This site asks a binder to satisfy opposite charges and nonpolar surface at once. Basic and acidic side chains lie close together among hydrophobic ones, so a group that suits one neighbour may repel the next, and any charge that is buried must make up for the water it loses.

The target is an RCK N-terminal domain-containing protein from Cyanophyceae: MAKLHQVNSSDKLLRWLHPGQFDWDEKRPTSAAFKDDEMSVDILCLTTIEESYDRAKKIGKNAVVSIPAELVIEKGLEVKHDPVDGNDAHAVILGKKTKSIAKFLATNCEVEIYPSKDEPS

The binder is a nanobody (VHH) that starts as: QLQLVESGGGLVQAGGSLRLSCTASGSTNAMGWFRQGPGKEREFVASISWSGDSAYYVDSVKGRFTISRDNAKNTLYLQMNSLKSEDTAVYYCAAGKNFDVLGRIHWGKGTRVTVSS

In silico complex, binder last:
């Protein structure tokens, strides 16, 4: 039986993007990527970016960004480790993501894997 | 219990068109289509937000397939044009909050599409 990870401010969280959730002009996710009430992320220290991306592709996601857990916690949101079949790194960010919170997260994440496209970057 | 019932599958010649439908027994959030070809794993095809404003497609169907929904009828559609033999599969209707966890997706029983040359 695996013990649940206690997410803390030093953790990084991986968020998967749908193809339409990336703003090529700003080179970052749109705020729509961060508005789910139970928002799924992967805890980076329990996986790799490559393994997380391989899982994301199976459900049609095409990009991965990372978010410092510190920023999520500073906005009053809770991060809870929530292992599921086939993804021991799965966690949920709980709490209402207001428009302001979603934009803050979208602006302060780092792109780990960019979406593919034919256009110049 | 949410139930999803697909219809509209059948046999069609390459280059032809089909329209799949999926009726949900109640309100849903995101909806989408997955497919499973012979000897292959189930793969994502398309998804659409509740409002219909956001639609996403796997690259292999982009420009040929159109996903849409009619929330008054709790019905999801997939218009499939310019069909290829590679599109042969059982097509599954899917519903969930956002498709982030496969085990939390509600699935229909599927409708078979066969594309002949």
């Amino acid at each position: 039986m695996a013990k649940l990870h206690q997410v803390n401010s030093s953790d990084k969280l991986l968020r998967w993007l749908h193809p339409g959730q990336f703003d090529w002009d700003e080179k970052r996710p749109t705020s729509a990527a961060f508005k789910d009430d139970e928002m799924s992320v992967d805890i980076l220290c329990l996986t790799t970016i490559e393994e997380s991306y391989d899982r994301a592709k199976k459900i049609g996601k095409n990009a991965v960004v990372s978010i410092p857990a510190e920023l999520v916690i500073e906005k009053g949101l809770e991060v809870k480790h929530d292992p599921v079949d086939g993804n021991d790194a799965h966690a949920v960010i709980l709490g209402k993501k207001t428009k302001s919170i979603a934009k803050f997260l979208a602006t302060n994440c780092e792109v780990e894997i960019y979406p593919s496209k034919d256009e110049p970057s | 219990q949410l139930q999803l019932v697909e219809s509209g599958g059948g046999l069609v010649q390459a280059g032809g068109s089909l329209r799949l439908s999926c009726t949900a027994s109640g309100s849903t959030n995101a909806m989408g289509w997955f497919r499973q070809g012979p000897g292959k794993e189930r793969e994502f095809v398309a998804s659409i937000s509740w409002s219909g404003d956001s639609a996403y497609y796997v690259d292999s169907v982009k420009g040929r397939f159109t996903i849409s929904r009619d929330n008054a009828k709790n019905t999801l559609y997939l218009q499939m044009n310019s069909l290829k033999s590679e599109d042969t599969a059982v097509y599954y209707c899917a519903a969930g909050k956002n498709f982030d966890v496969l085990g939390r997706i509600h699935w229909g029983k599927g409708t078979r599409v066969t594309v002949s040359s």

Every structure and outcome here is computed, and none rests on a binding measurement. Residues are numbered sequentially along each chain, with no antibody scheme. Each step mutates the binder and is compared with the parent sequence, the leading design at that point.

## Step 1: N98H/D100S

What does N98H/D100S do to the binder's CDR3 loop? N98 grazes target D36 and E38, while D100 forms salt bridges with target R15 and K61, rests on S40 and lies near the like-charged D36. The result is a predicted loss, with no reliable pose. Lost charge pairing may contribute, but the two mutations cannot be separated.

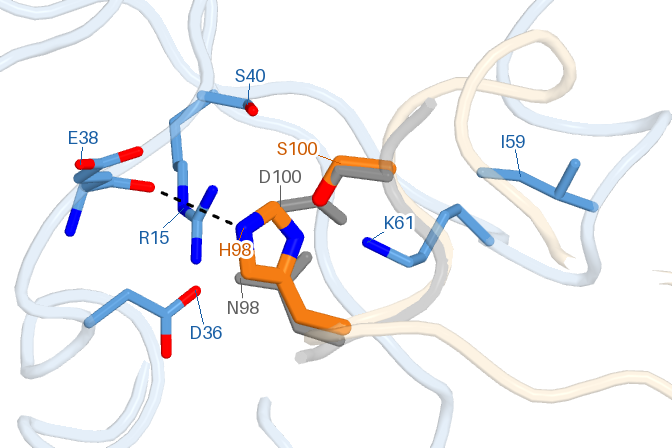
N98H/D100S, with old side chains in gray, new ones in orange, and target R15, D36, E38, S40, I59 and K61 in blue. Each close-up shows one of several predicted models, with close polar atoms joined by dashes; the discussion ignores those that don't recur across predictions.

## Step 2: D100L

Can D100L put a hydrocarbon where aspartate pairs with target R15 and K61? The predicted loss is large, and the binder's position becomes uncertain. Leucine presumably gives up the charge attraction without offering a fit that compensates.

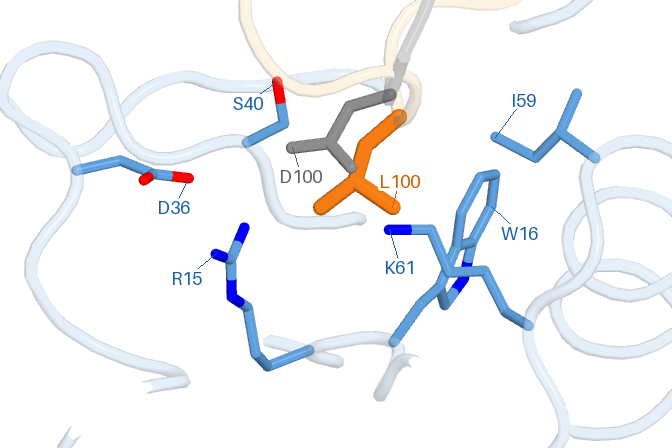
D100L among target R15, W16, D36, S40, I59 and K61.

## Step 3: F99S

Binder F99 only brushes target I59, so how does F99S fare? It brings a predicted loss and no dependable pose. So light a contact hardly explains this, and the ring may instead support the shape of CDR3.

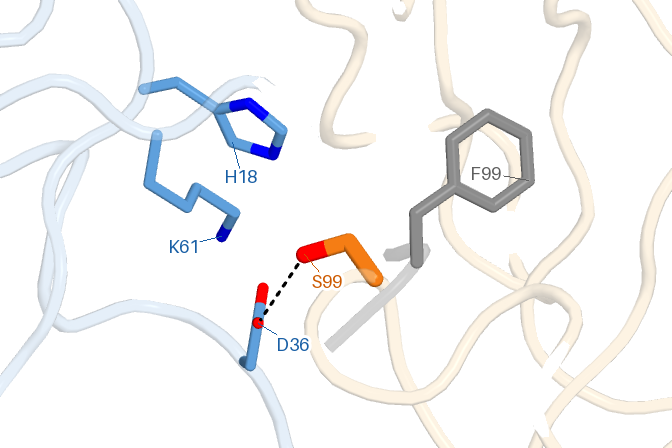
F99S with target H18, D36 and K61.

## Step 4: N98W

What happens when N98W enlarges a side chain that just reaches target D36 and E38? A loss is predicted, and the complex cannot be modelled with confidence. The bulky indole may be hard to accommodate beside these acids.

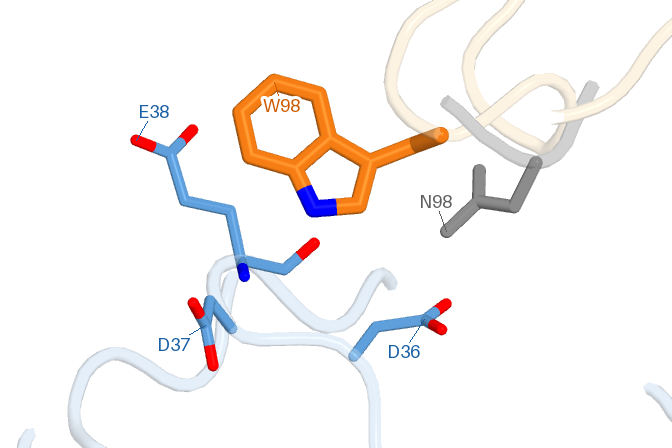
N98W, laid onto the parent's pose, beside target D36, D37 and E38.

## Step 5: V101S

Binder V101 sits against target V84 and H90, so what follows from V101S? The mutation gives a predicted loss, with no trustworthy placement. A small hydroxyl side chain probably covers this patch less well than valine's branched hydrocarbon.

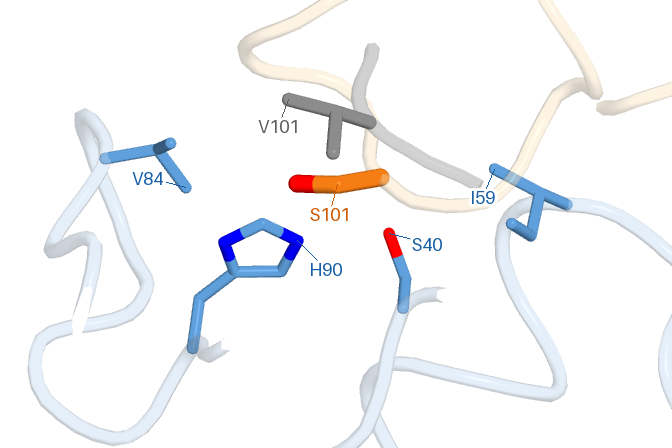
V101S with target S40, I59, V84 and H90.

## Step 6: Y56K

How does Y56K, just past CDR2, affect a position that leans on target H18? The outcome is a predicted loss, and the pose is unresolved. Flexible lysine likely lacks the flat face that tyrosine presents to histidine.

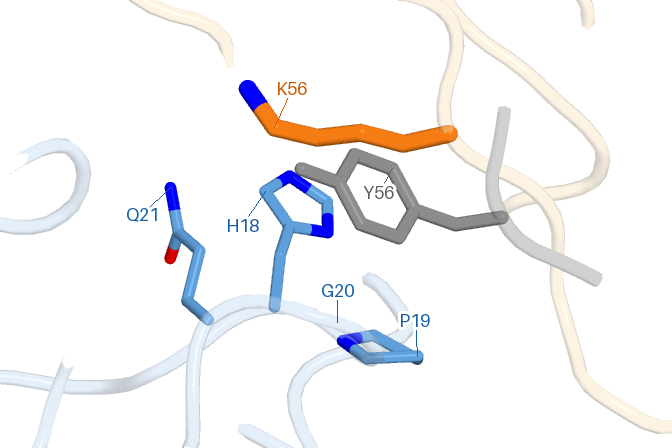
Y56K near target H18, P19, G20 and Q21.

## Step 7: N98F

What does N98F make of asparagine's faint contact with target D36 and E38? The prediction is about level, and the parent sequence stays. F98 packs against target D36, while binder D100 gains a hydrogen bond to target S40 and loses its salt bridges to R15 and K61. These changes may roughly cancel.

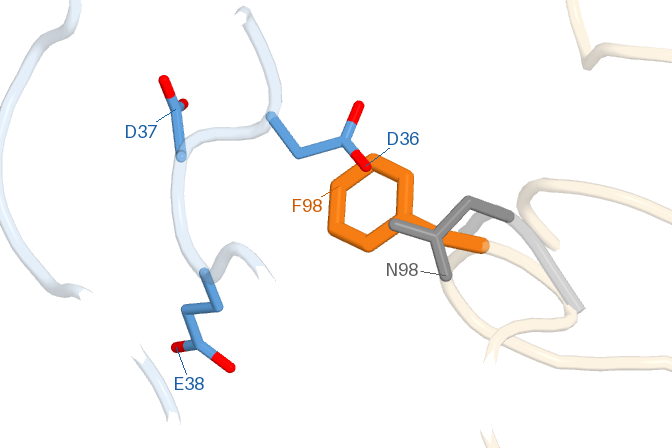
N98F beside target D36, D37 and E38.

## Step 8: D100I

Does D100I suit the spot where aspartate meets target R15, S40 and K61? A large predicted loss follows, without a credible pose. Like leucine, isoleucine probably leaves the basic groups unpaired and adds too little packing in return.

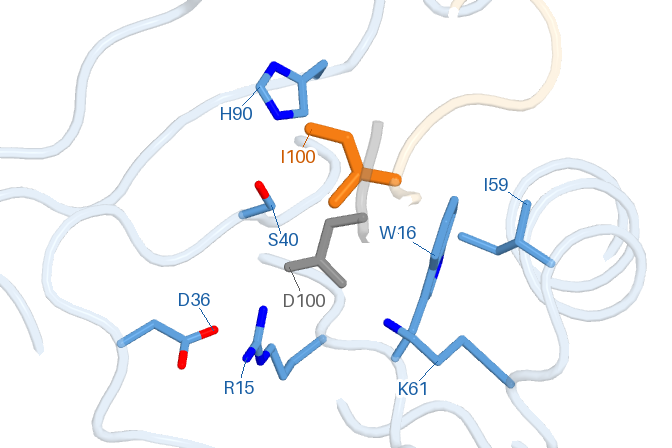
D100I amid target residues including R15, D36, S40 and K61.

## Step 9: Y56H/V101W

What comes of Y56H/V101W, which alters both the ring on target H18 and the valine on target V84 and H90? Together they produce a predicted loss, and no pose is reliable. Tryptophan might crowd the valine's site, or histidine might cover less surface, but neither effect is isolated.

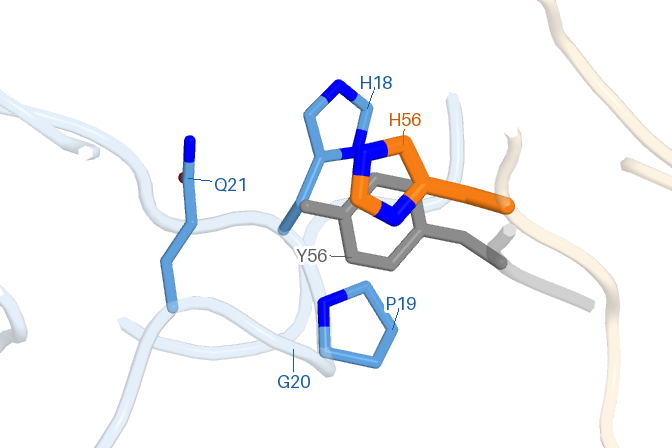
Y56H with target H18, P19, G20 and Q21.

## Step 10: N98R

Binder N98 skims the acidic target residues D36 and E38, so what does the positive charge of N98R do? It registers as a predicted loss, with the placement in doubt. Nearby opposite charges are apparently not enough, perhaps because arginine cannot meet them in a useful geometry.

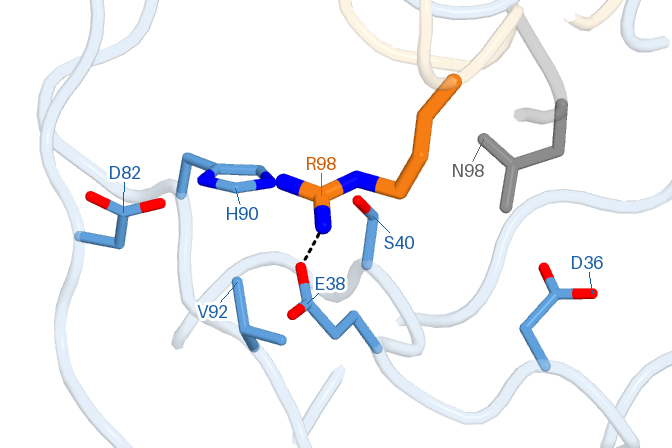
N98R with target residues including D36, E38 and D82.

## Step 11: Y56W/D100W

How does the design respond to Y56W/D100W, which replaces the tyrosine on target H18 and the aspartate bridging target R15 and K61? There is essentially no predicted change, and the pair is not kept. The pose shifts, with W56 against target H18, P19 and K61, and W100 against R15, W16, S40 and V41. Broad aromatic packing may offset the missing salt bridges, though neither tryptophan can be credited alone.

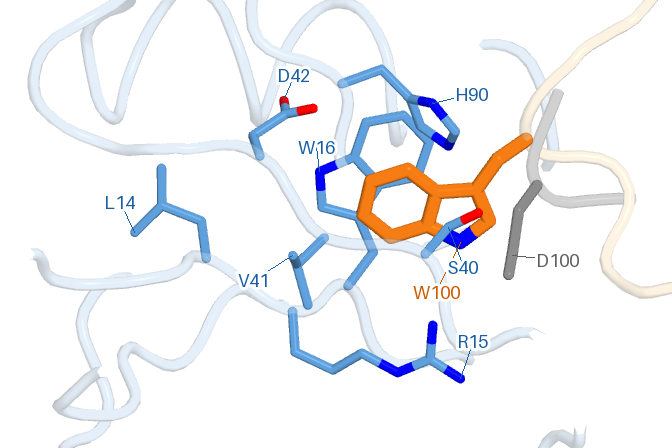
D100W among target residues including R15, W16, S40 and V41.

## Step 12: G103A

What does G103A do at a CDR3 position with no lasting target contact? It yields a predicted gain and joins the parent sequence. The new methyl group lightly touches target D85. Alanine also restricts the backbone more than glycine does, which may steady the loop.

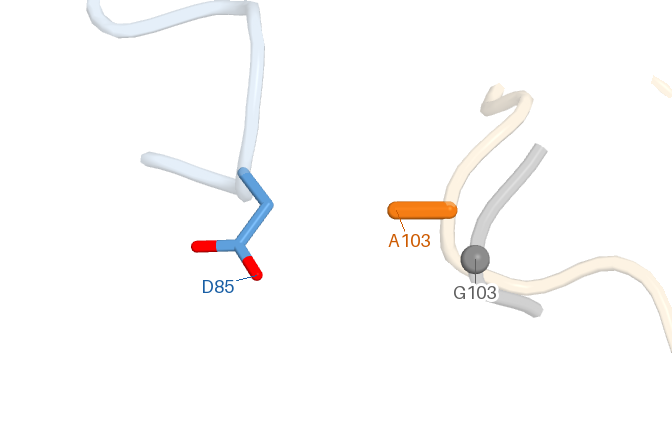
G103A beside target D85.

## Step 13: F99L

In the new parent, binder F99 grazes target I59 and K61, so does F99L matter? The predicted outcome is about the same, and F99 stays. L99 still brushes target I59, binder N98 gains a hydrogen bond to the backbone of target E38, and binder D100 settles against target I59. Leucine may retain enough hydrophobic bulk to do the ring's job.

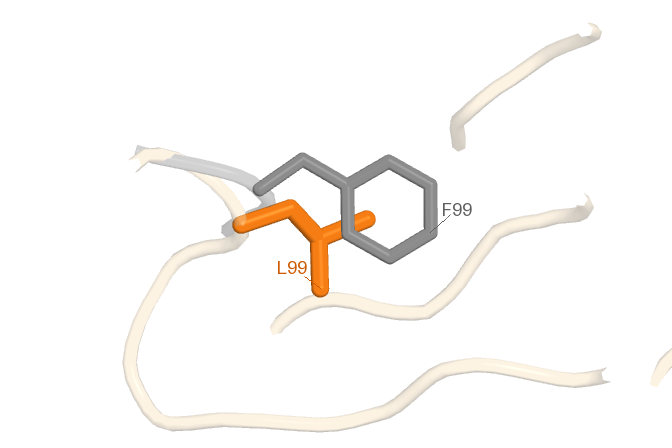
F99L, with no target residue close enough to be drawn.

## Step 14: S54D/A55I

What is the effect of S54D/A55I at the end of CDR2, where neither residue holds a steady target contact? A gain is predicted, and both mutations are carried forward. D54 forms a salt bridge with target K35, while I55 makes no consistent contact. The charge pair is a plausible cause, but isoleucine's preference for strands could also contribute.

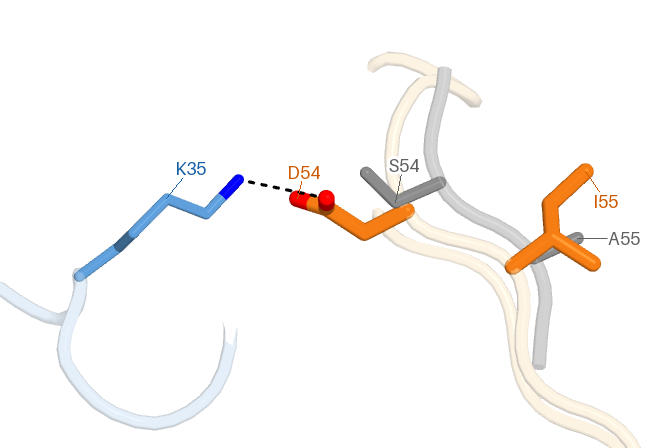
S54D/A55I near target K35, with the old binder laid onto the new pose.

## Step 15: S47H/S49N

Near the start of CDR2, S47 scarcely reaches target H18 and S49 has no regular partner, so what does S47H/S49N change? The predicted gain is large, and this becomes the parent sequence. Neither new residue contacts the target steadily. However, binder D54 gains a hydrogen bond to target H18, and binder Y56 gains packing on target P19 while losing a hydrogen bond to Q21. The pair may act indirectly by repositioning CDR2, and each mutation's share is unknown.

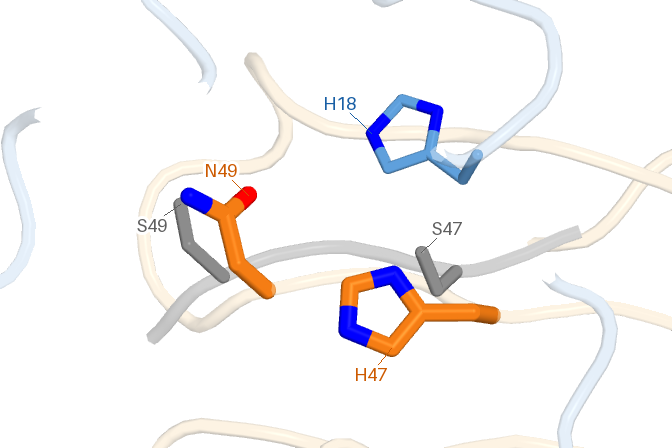
S47H/S49N with target H18.

## Step 16: D54S

Binder D54 now packs against target H18 and hydrogen-bonds to it, so what happens when D54S restores serine? The reversal is a predicted loss. S54 keeps a hydrogen bond to H18 but not the packing, and binder D59 comes near the like-charged target D118. Aspartate's size or charge seems to offer something beyond that bond.

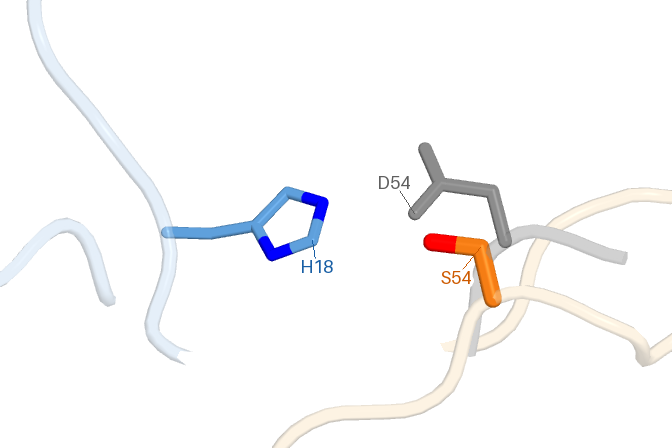
D54S beside target H18.

## Step 17: D54Y

How does a ring, introduced by D54Y, compare with the aspartate on target H18? It incurs a large predicted loss. Y54 lies against target H18, G20 and Q21, and hydrogen-bonds to Q21 in place of H18. The wider contact does not explain the result, but the position may prefer a compact, charged partner for histidine.

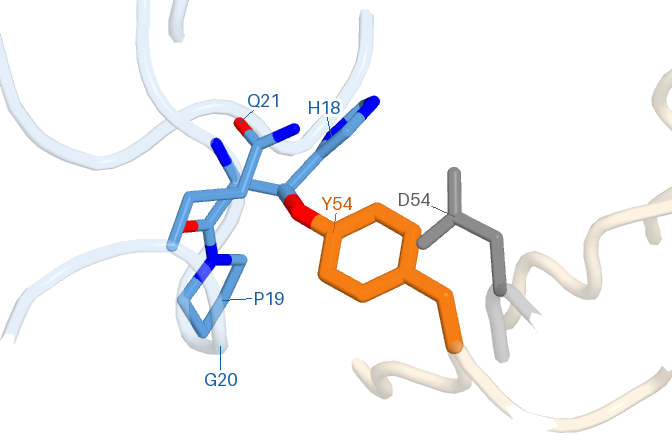
D54Y with target H18, P19, G20 and Q21.

## Step 18: F99S

What does F99S do in the current parent sequence, where the ring lightly touches target I59 and K61? This time the predicted loss is large. S99 still grazes I59, and binder N98 gains a hydrogen bond to target S40. Since leucine is tolerated and serine loses in both backgrounds, hydrophobic bulk here probably supports the binder's own loop.

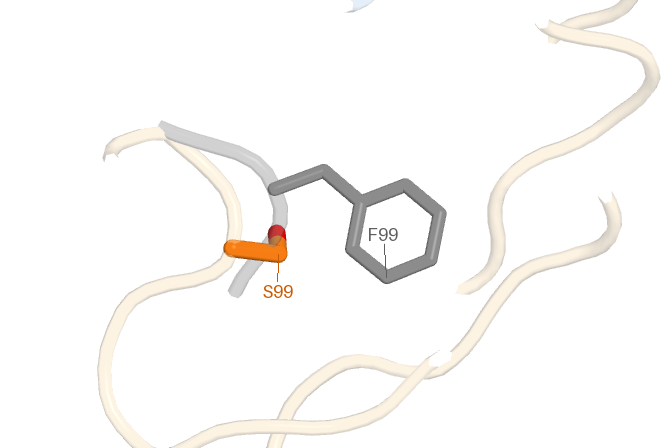
F99S, with no target residue near enough to show.

## Step 19: A103N

Binder A103 now rests against target D85, so how does the polar amide of A103N compare? It leads to a predicted loss, and alanine stays. N103 only skims D85. Elsewhere, binder K62 gains packing on target P19 and a salt bridge with target D118, while binder D59 approaches that same acid. A methyl group likely fits beside D85 more easily than the larger amide.

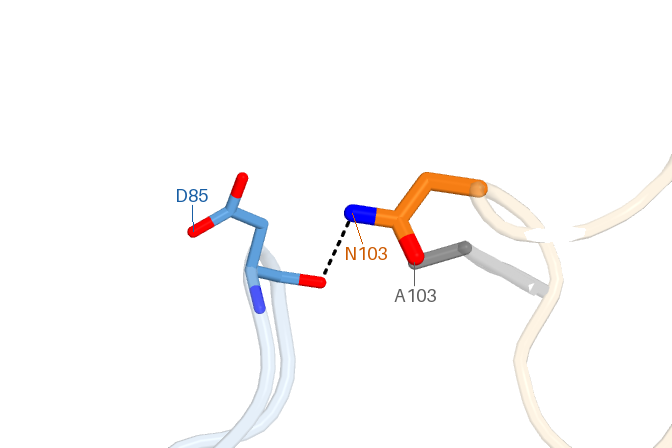
A103N beside target D85.

## What this target wants

The best design overall comes from step 15 and carries S47H/S49N/S54D/A55I/G103A, a large predicted gain over the start with a confidently modelled interface.

Its sequence is: QLQLVESGGGLVQAGGSLRLSCTASGSTNAMGWFRQGPGKEREFVAHINWSGDDIYYVDSVKGRFTISRDNAKNTLYLQMNSLKSEDTAVYYCAAGKNFDVLARIHWGKGTRVTVSS

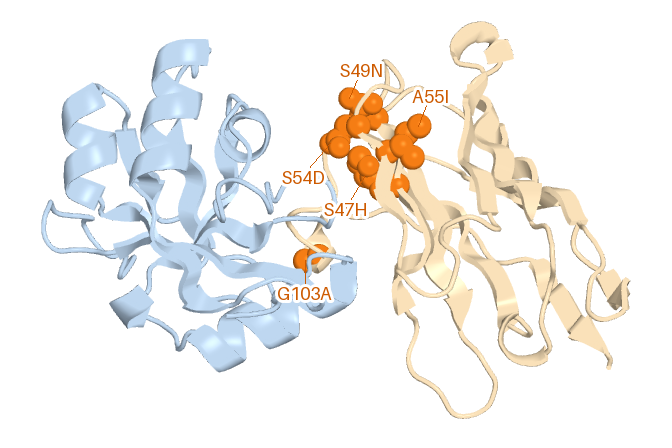
The whole final complex, with the target in pale blue, the binder in pale orange and the side chains that differ from the start as orange spheres.

The predictions favor hydrophobic packing combined with matched charges. Binder framework residues F34 and F44 join L102 around I59 on a target helix, with F44 also on target G60 and L102 on target K58. Binder V101 covers target V84 and H90, where valine is preferred to serine. Binder K97 pairs with target E38, R104 with target D82, and D100 with target R15 and K61. Aspartate is favored at 100 despite the nearby target D36, and among its replacements only tryptophan, together with Y56W and a shifted pose, holds level.

At the target loop carrying H18 and P19, the predictions favor aspartate at binder position 54 and a large aromatic ring at 56, apparently helped by the H47 and N49 pair. In CDR3 they favor hydrophobic bulk at 99 and a small alanine at 103, against target D85. No replacement tried improves on N98.

The predictions argue against leucine or isoleucine at binder position 100, serine at 54, 99 or 101, tyrosine at 54, lysine at 56, tryptophan or arginine at 98, and asparagine at 103. They also caution against treating residues with little target contact as free to change, since both a large gain and a large loss arise at such positions.